# Designing a nanobody against the universal stress protein YxiE

The target is the universal stress protein YxiE from Bacillota: MLCSKILVAYDGSDLSERSLEKAIEIAQMNAAIEMDILYTVDIPRTPYIVEDAFNSMQASMHQHGDDILAEAKAKLSSIENTFRFFKTEGQASQVILEHAEQHGCDLIVMGSRGLSGVKELLGSVSHHVVQYSSIPVFIVK

The starting nanobody, numbered sequentially along its chain: QVQLVESGGGLVQAGGSLRLSCAASGSIRGIFMRGWYRQAPGKQRELVAAILVFGETFYADSVKGRFTLSRDNAKNTVYLQMNSLKPEDTAVYYCNVFSRYFYWGQGTQVTVSS

Folding the sequences together gives this model.
């Protein structure tokens, strides 16, 4: 058995959409496979964000995450597997690894890169997850 | 990936006005903040004005009442109307977009002569 609980790292990008589609293909092999759909709210701590704007920006980033997860939920509405949706604040690679451990995920599905457009094989988040994950990581290109 | 094109800088006498514009292209999804920063020689880059996705605006105290930030969502463009310019407003002005990352324009020089 390949897996029983898939963690899908999802940010609404075209590549993360393809990642979700691949995770659905895997999950449909067995209705008992569960999926955790995880969106990370990564709020930067930088001198370029003034403290007066921080709370409003944080609220807007959380609302964006809610909108993104609602889009994923709509795509899963016809699928019999159990799905759970998570919005977690933190650094993306750390959030992904901690979620997989704490929720007993046995497969991570994620895109090869995020929104940065770097020409390398893996973006920084996926590179860190692949390097430090104790479970299989399925990289979608 | 967001690309930023700035325009509107130049030389102006004290008391004058300039309007900066910054057109964004590429993916616009997930933009949380747009704005203008400036950097004078020997100083750190500082916020001038910012607008959040829900429309809330923030201004540096030194420019309140003189500068107005506005946006045209149809054109993916933000504007900075700078009135009553002072020599201390002389700086390179950078437009900025924050999404997952901070994206910066090339900068446009504003020089205010006495």

All structures and binding outcomes here are computational predictions, and none has been measured.

1. The first mutant combines F32E in CDR1 with F98V in CDR3. Binder F32 lies against target S60, M61 and H64, and binder F98 against target P44, M57 and M61. This variant probably binds less strongly and is dropped. It has no reliable modelled pose. Putting a charge and a smaller side chain beside the target's methionines may cost hydrophobic contact.

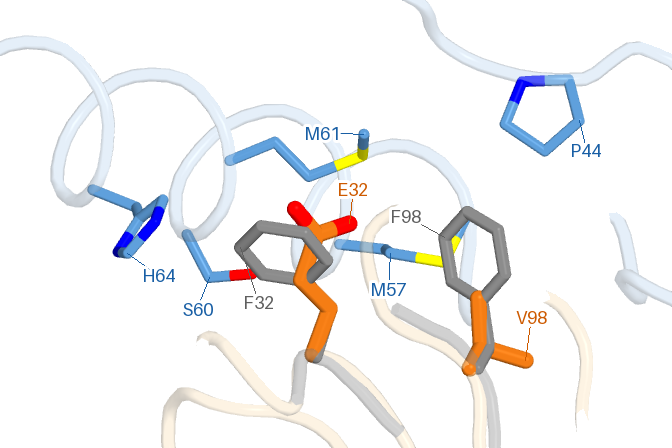
F32E and F98V laid onto the earlier design's pose near target P44, M57, S60, M61 and H64, with old side chains gray, new ones orange and target residues blue. Dashes in these pictures mark polar contacts in a single prediction; the text follows the consensus of the predictions, so the two can differ.

2. F54A shrinks a CDR2 residue that rests on target S60. Predicted binding is better than the starting design's, so the substitution stays. The alanine makes no steady contact, while binder F98 gains target I49 and binder F102 loses target P44. A bulky ring beside a small polar serine may have hindered the fit.

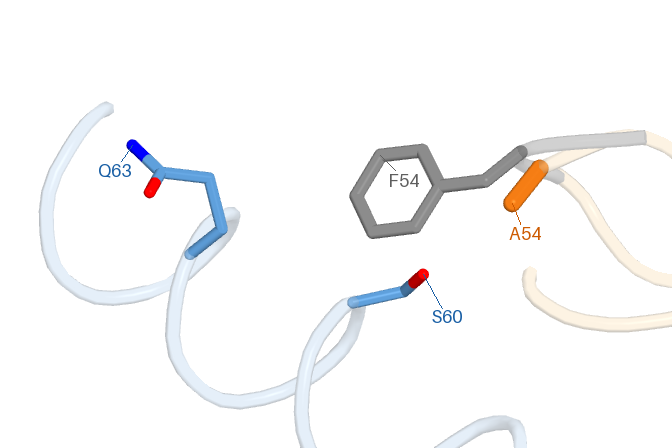
F54A beside target S60 and Q63.

3. Next come V53I and F58Y in CDR2, with F98L. Binder V53 grazes target S60, F58 covers target D52 and A53, and F98 meets target P44, I49 and M57. Predicted binding deteriorates sharply, and the mutant is discarded. Without a dependable pose, no one substitution can be blamed.

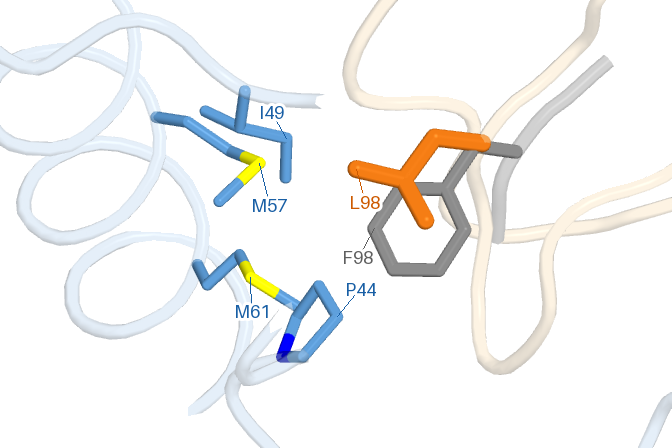
F98L near target P44, I49, M57 and M61.

4. This mutant pairs F32Y with V53I, where the binder's phenylalanine touches target S60, M61 and H64 and its valine skims S60. It is expected to underperform the best design so far by a wide margin and is set aside. No trustworthy pose emerges to explain why such modest additions, a hydroxyl and a methyl, cost so much.

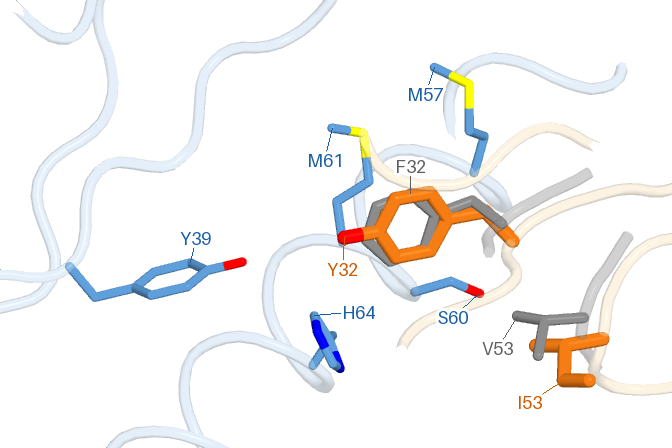
F32Y and V53I near target M57, S60, M61 and H64.

5. L52F in CDR2 arrives with F98L. Binder L52 sits on target A53, S56 and M57, and F98 on target P44, I49 and M57. Predicted binding strength is higher than for the best design so far, and both are kept. Binder F52 adds target S60, while L98 gives up I49. The pose shifts: binder R29 trades its salt bridge with target E71 for contact with L115, binder F32 leaves target S60 and H64 for P44, and binder M33 reaches target I49. A broad ring may cover this helix's small side chains better, though the two substitutions share the credit.

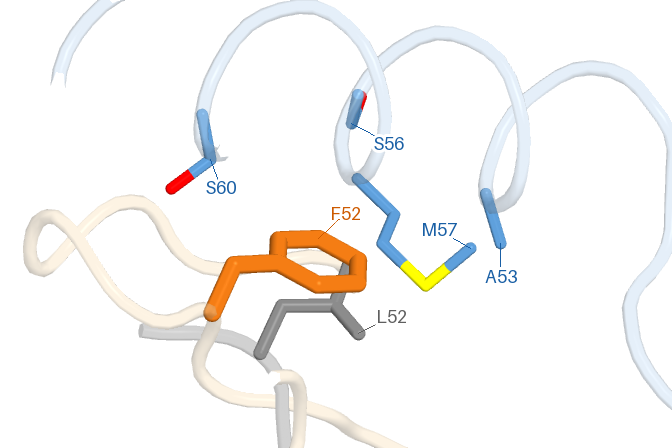
L52F against target A53, S56, M57 and S60.

6. V53I is tried alone. Binder V53 now makes a backbone hydrogen bond to target S60 and nestles against S60, M61 and H64. The variant probably binds about as strongly, so valine stays. Isoleucine keeps the same contacts, suggesting that either branched hydrophobic side chain fits.

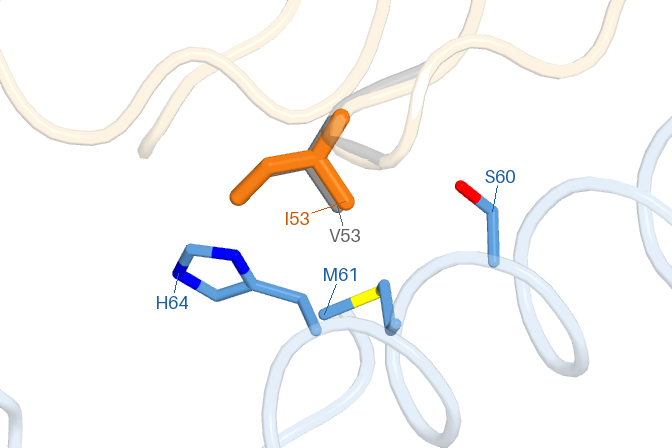
V53I beside target S60, M61 and H64.

7. This mutant carries R29Y in CDR1, F58L, and R100Y in CDR3. Binder R29 touches target L115, F58 covers target D52 and A53, and R100 brushes target S116. Modelled binding is far worse than that of the best design so far, and none is kept. The tyrosines find contacts, Y29 with target S13 and L115 and Y100 with target D42 and L115. But binder L58 loses target D52, M33 loses target I49, and E56 no longer lies against target S60. Gains around the target's loops apparently cannot offset these losses.

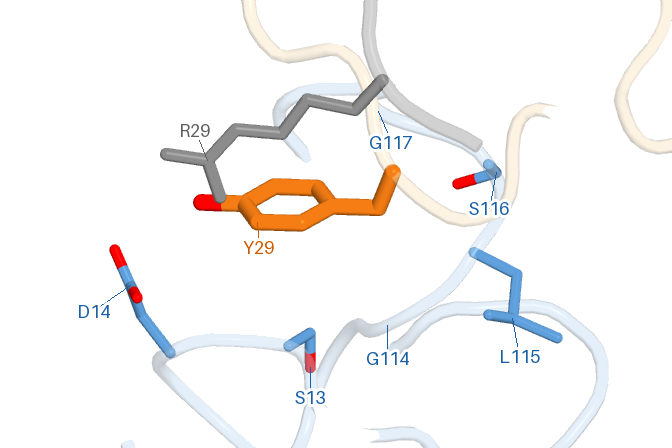
R29Y near target S13, D14, L115 and S116.

8. F52D and A54G both alter CDR2. Binder F52 spans target A53, S56, M57 and S60, while A54 touches target S60 and Q63 and hydrogen-bonds to S60 through its backbone. Predicted binding falls steeply, and the pair is dropped. The pose is uncertain, but aspartate plausibly suits this uncharged patch poorly, and glycine may loosen the loop.

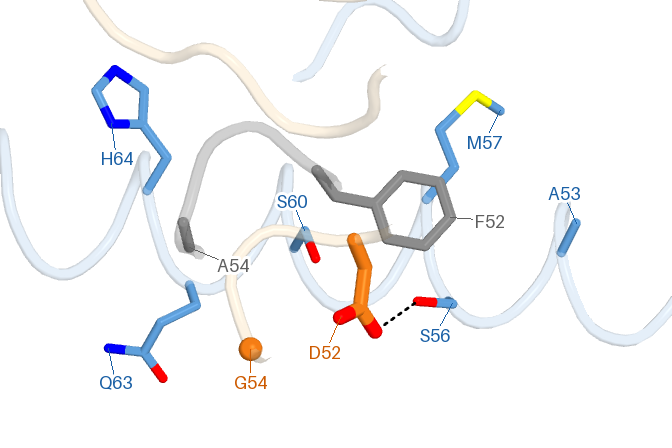
F52D and A54G near target A53, S56, M57, S60 and Q63.

9. F32Y alone adds a hydroxyl to the binder ring that now contacts target P44 and M61. The mutant is predicted to fall far short of the best design so far and is not kept. The pose moves, and Y32 lies on target S60, M61 and H64. Binder R29 and E56 gain hydrogen bonds to the target's G12 backbone and S56, respectively, but R29 loses target L115, and binder V53 loses target M61 and H64. In this sequence, the hydroxyl seems to favor a poorer arrangement.

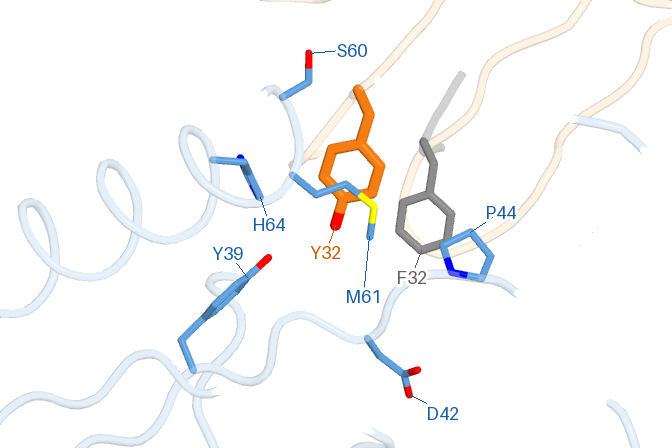
F32Y among target P44, S60, M61 and H64.

10. E56P in CDR2 joins F102W in CDR3. Binder E56 touches and hydrogen-bonds to target S60, and F102 rests on target T46 and Y48. Predicted binding strength is much lower, so both are discarded. Binder P56 only grazes target S56, and W102 swaps target Y48 for I49. The pose shifts, costing binder R29, F32 and A54 contacts. Either proline's rigidity or tryptophan's bulk could be responsible.

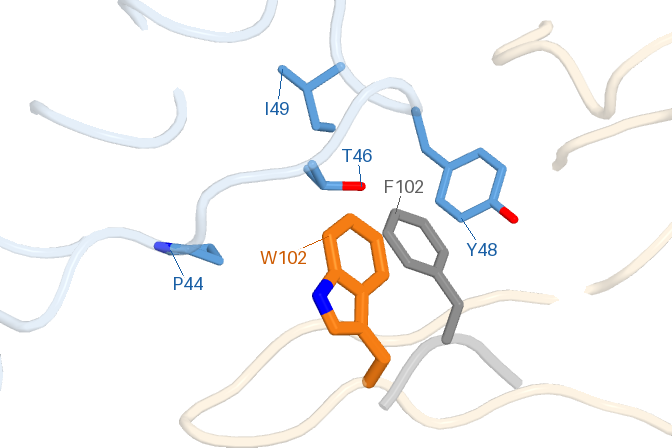
F102W near target P44, T46, Y48 and I49.

11. F52L is paired with E56P, replacing the binder's ring on target A53, S56, M57 and S60 and its glutamate bonded to S60. This variant probably binds far less strongly and is dropped. No convincing pose is found. Less coverage of the helix and a constrained CDR2 backbone are both possible causes.

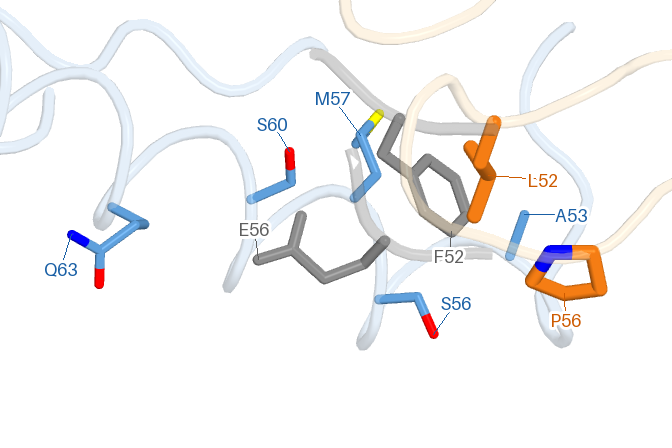
F52L and E56P near target A53, S56, M57, S60 and Q63.

12. R34T changes a CDR1 residue with no steady target contact. Expected binding is on par with that of the best design so far, which keeps its arginine. Threonine makes no lasting contact either, which likely explains the indifference.

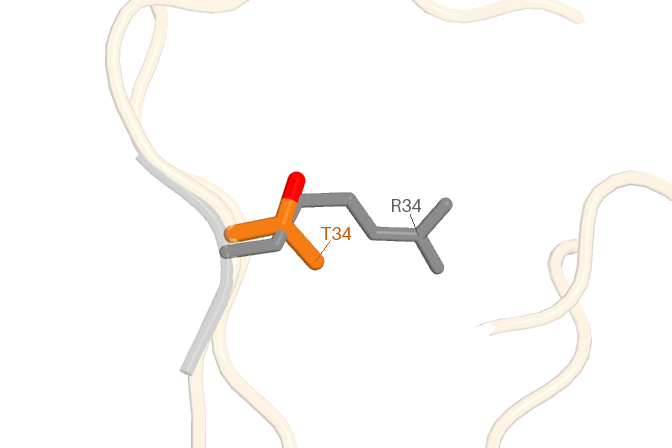
R34T, with no target residue close enough to draw.

13. M33Y replaces the CDR1 methionine that touches target I49. Computed binding deteriorates greatly, and methionine stays. Tyrosine keeps I49 and adds target M57, so the contacts do not explain the drop. A rigid ring may fit less comfortably than a flexible chain.

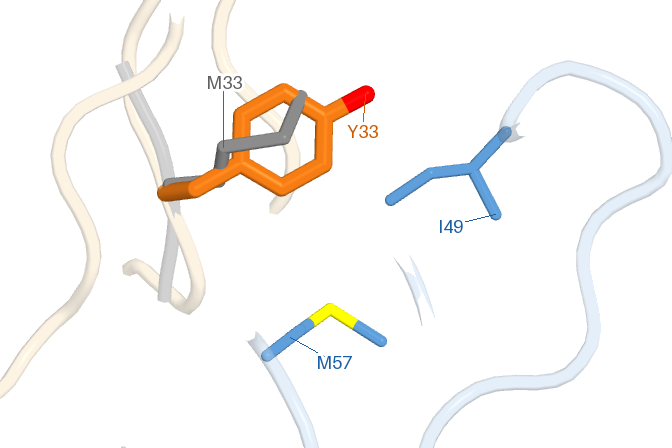
M33Y beside target I49 and M57.

14. G30S in CDR1 comes with F52M. Binder G30 skims target L115, and F52 covers target A53, S56, M57 and S60. The variant is predicted to trail the best design so far by a long way and is set aside. Its pose is unreliable. Methionine may lack the ring's flat surface, or serine may restrict a bend that glycine allows.

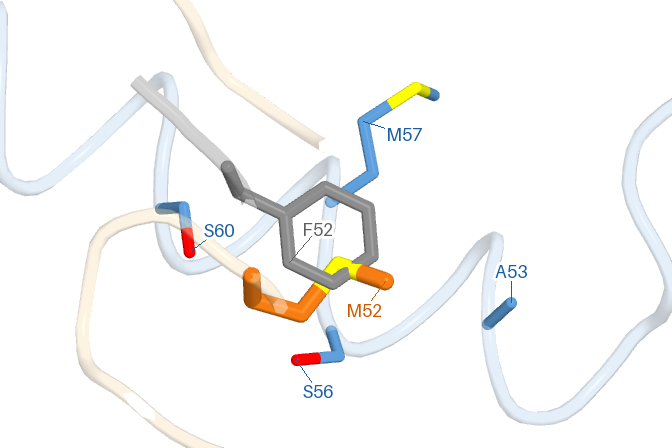
F52M near target A53, S56, M57 and S60.

15. E56G and F58L shrink two CDR2 residues, the glutamate bonded to target S60 and the ring on target D52 and A53. Predicted binding strength is far lower, and neither is kept. Binder G56 has no steady contact, while L58 retains both partners. The lost hydrogen bond need not be the cause, since a floppier loop or thinner packing could also matter.

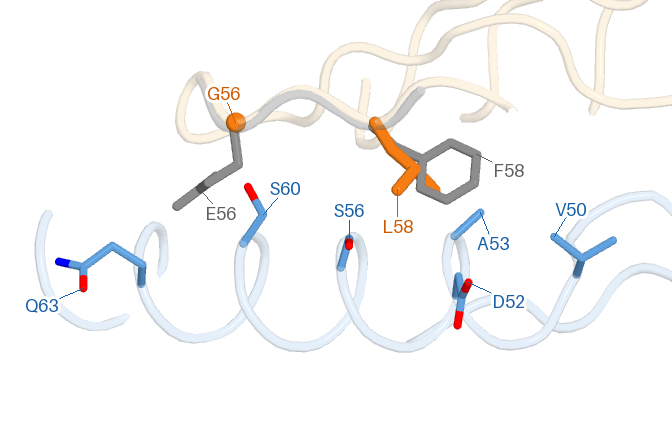
F58L and E56G near target D52, A53, S56 and S60.

16. R29I accompanies F52L. Binder R29 leans on target L115, and F52 on target A53, S56, M57 and S60. The variant probably binds much less strongly and is dropped, with no credible pose. Every mutant that removes F52 has fared poorly, suggesting that the ring matters, although each carries a second substitution.

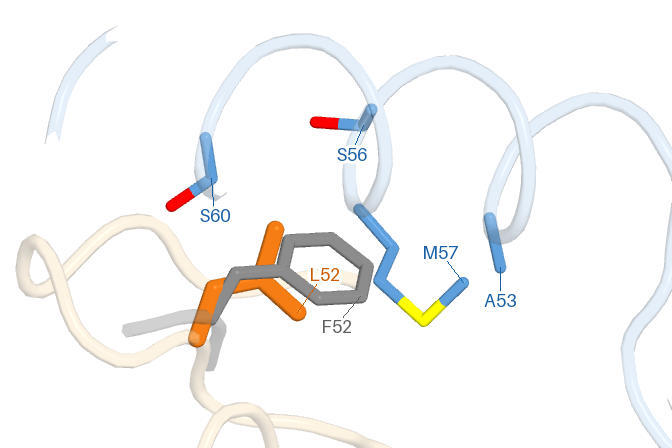
F52L beside target A53, S56, M57 and S60.

17. This mutant combines F32Y, V53I and E56S. Binder F32 touches target P44 and M61, V53 touches target S60, M61 and H64, and E56 hydrogen-bonds to target S60. Predicted binding is better than that of the best design so far, and all three are carried forward. Y32 and I53 keep their predecessors' contacts, while binder S56 only brushes target S56 and S60, so the contacts do not explain the gain. F32Y alone was very unfavorable and V53I neutral. The smaller serine may let the tyrosine fit without disturbing the pose, but E56S is never tested alone.

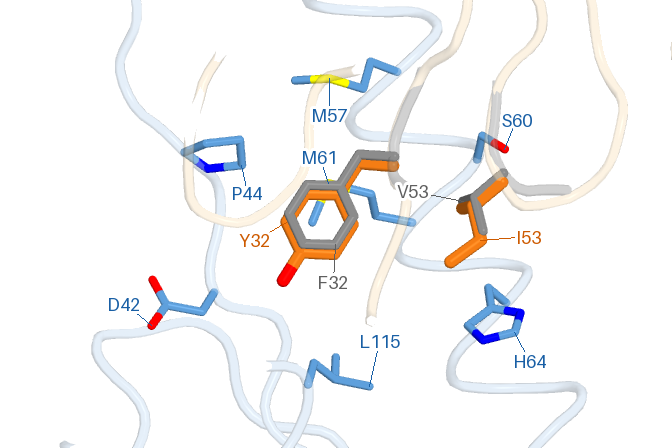
V53I and F32Y near target P44, M57, S60, M61 and H64.

18. S99T enlarges a CDR3 residue that just reaches target P44. Predicted binding remains comparable, and serine stays. Threonine touches P44 just as lightly, so its extra methyl seems to add little.

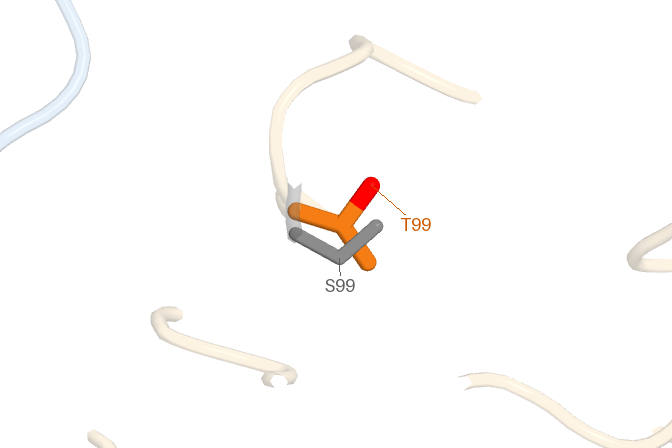
S99T, with no target residue close enough to draw.

The best design overall is mutant 17, which carries F32Y, L52F, V53I, F54A, E56S and F98L. It has a confidently modelled interface and is predicted to bind far better than the starting nanobody.

Its sequence is: QVQLVESGGGLVQAGGSLRLSCAASGSIRGIYMRGWYRQAPGKQRELVAAIFIAGSTFYADSVKGRFTLSRDNAKNTVYLQMNSLKPEDTAVYYCNVLSRYFYWGQGTQVTVSS

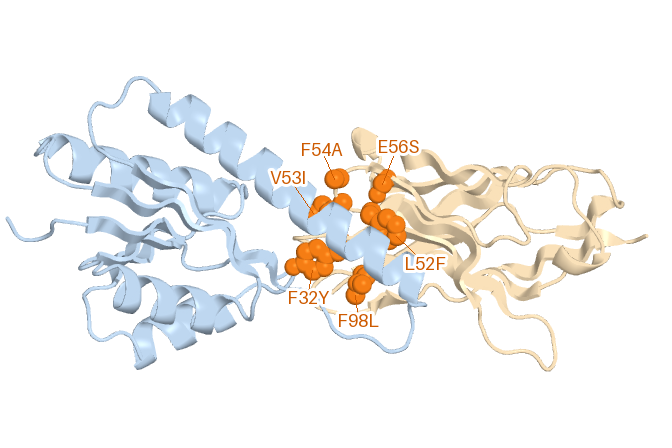
The final complex, with the target pale blue, the binder pale orange and side chains that differ from the start as orange spheres.

The predictions favor a largely hydrophobic grip on the target's helix from D52 to H64. On the binder, that means phenylalanines at 52 and 58, valine or isoleucine at 53, and a small alanine at 54, with the backbones of 53 and 54 hydrogen-bonding to target S60. Binder Y32 and L98 link the helix's methionines to target P44, though tyrosine at 32 is favored only alongside I53 and S56.

The neighboring target loop, T46 to I49, is held by binder M33 and F102, with framework Y37 and W104 against target Y48 and Y37 hydrogen-bonding to its backbone. At the edge, binder R29 touches target L115 and R100 hydrogen-bonds to target S124. Binder positions 34 and 99 tolerate threonine.

The predictions argue against tyrosine at binder position 33 and phenylalanine at 54. Less certainly, because these changes came in combinations, they disfavor acidic residues at 32 or 52, giving up phenylalanine at 52 or 58, proline or glycine at 56, and tryptophan at 102. Added contacts alone do not ensure better predicted binding, and a substitution that is unfavorable by itself can be part of a favorable combination.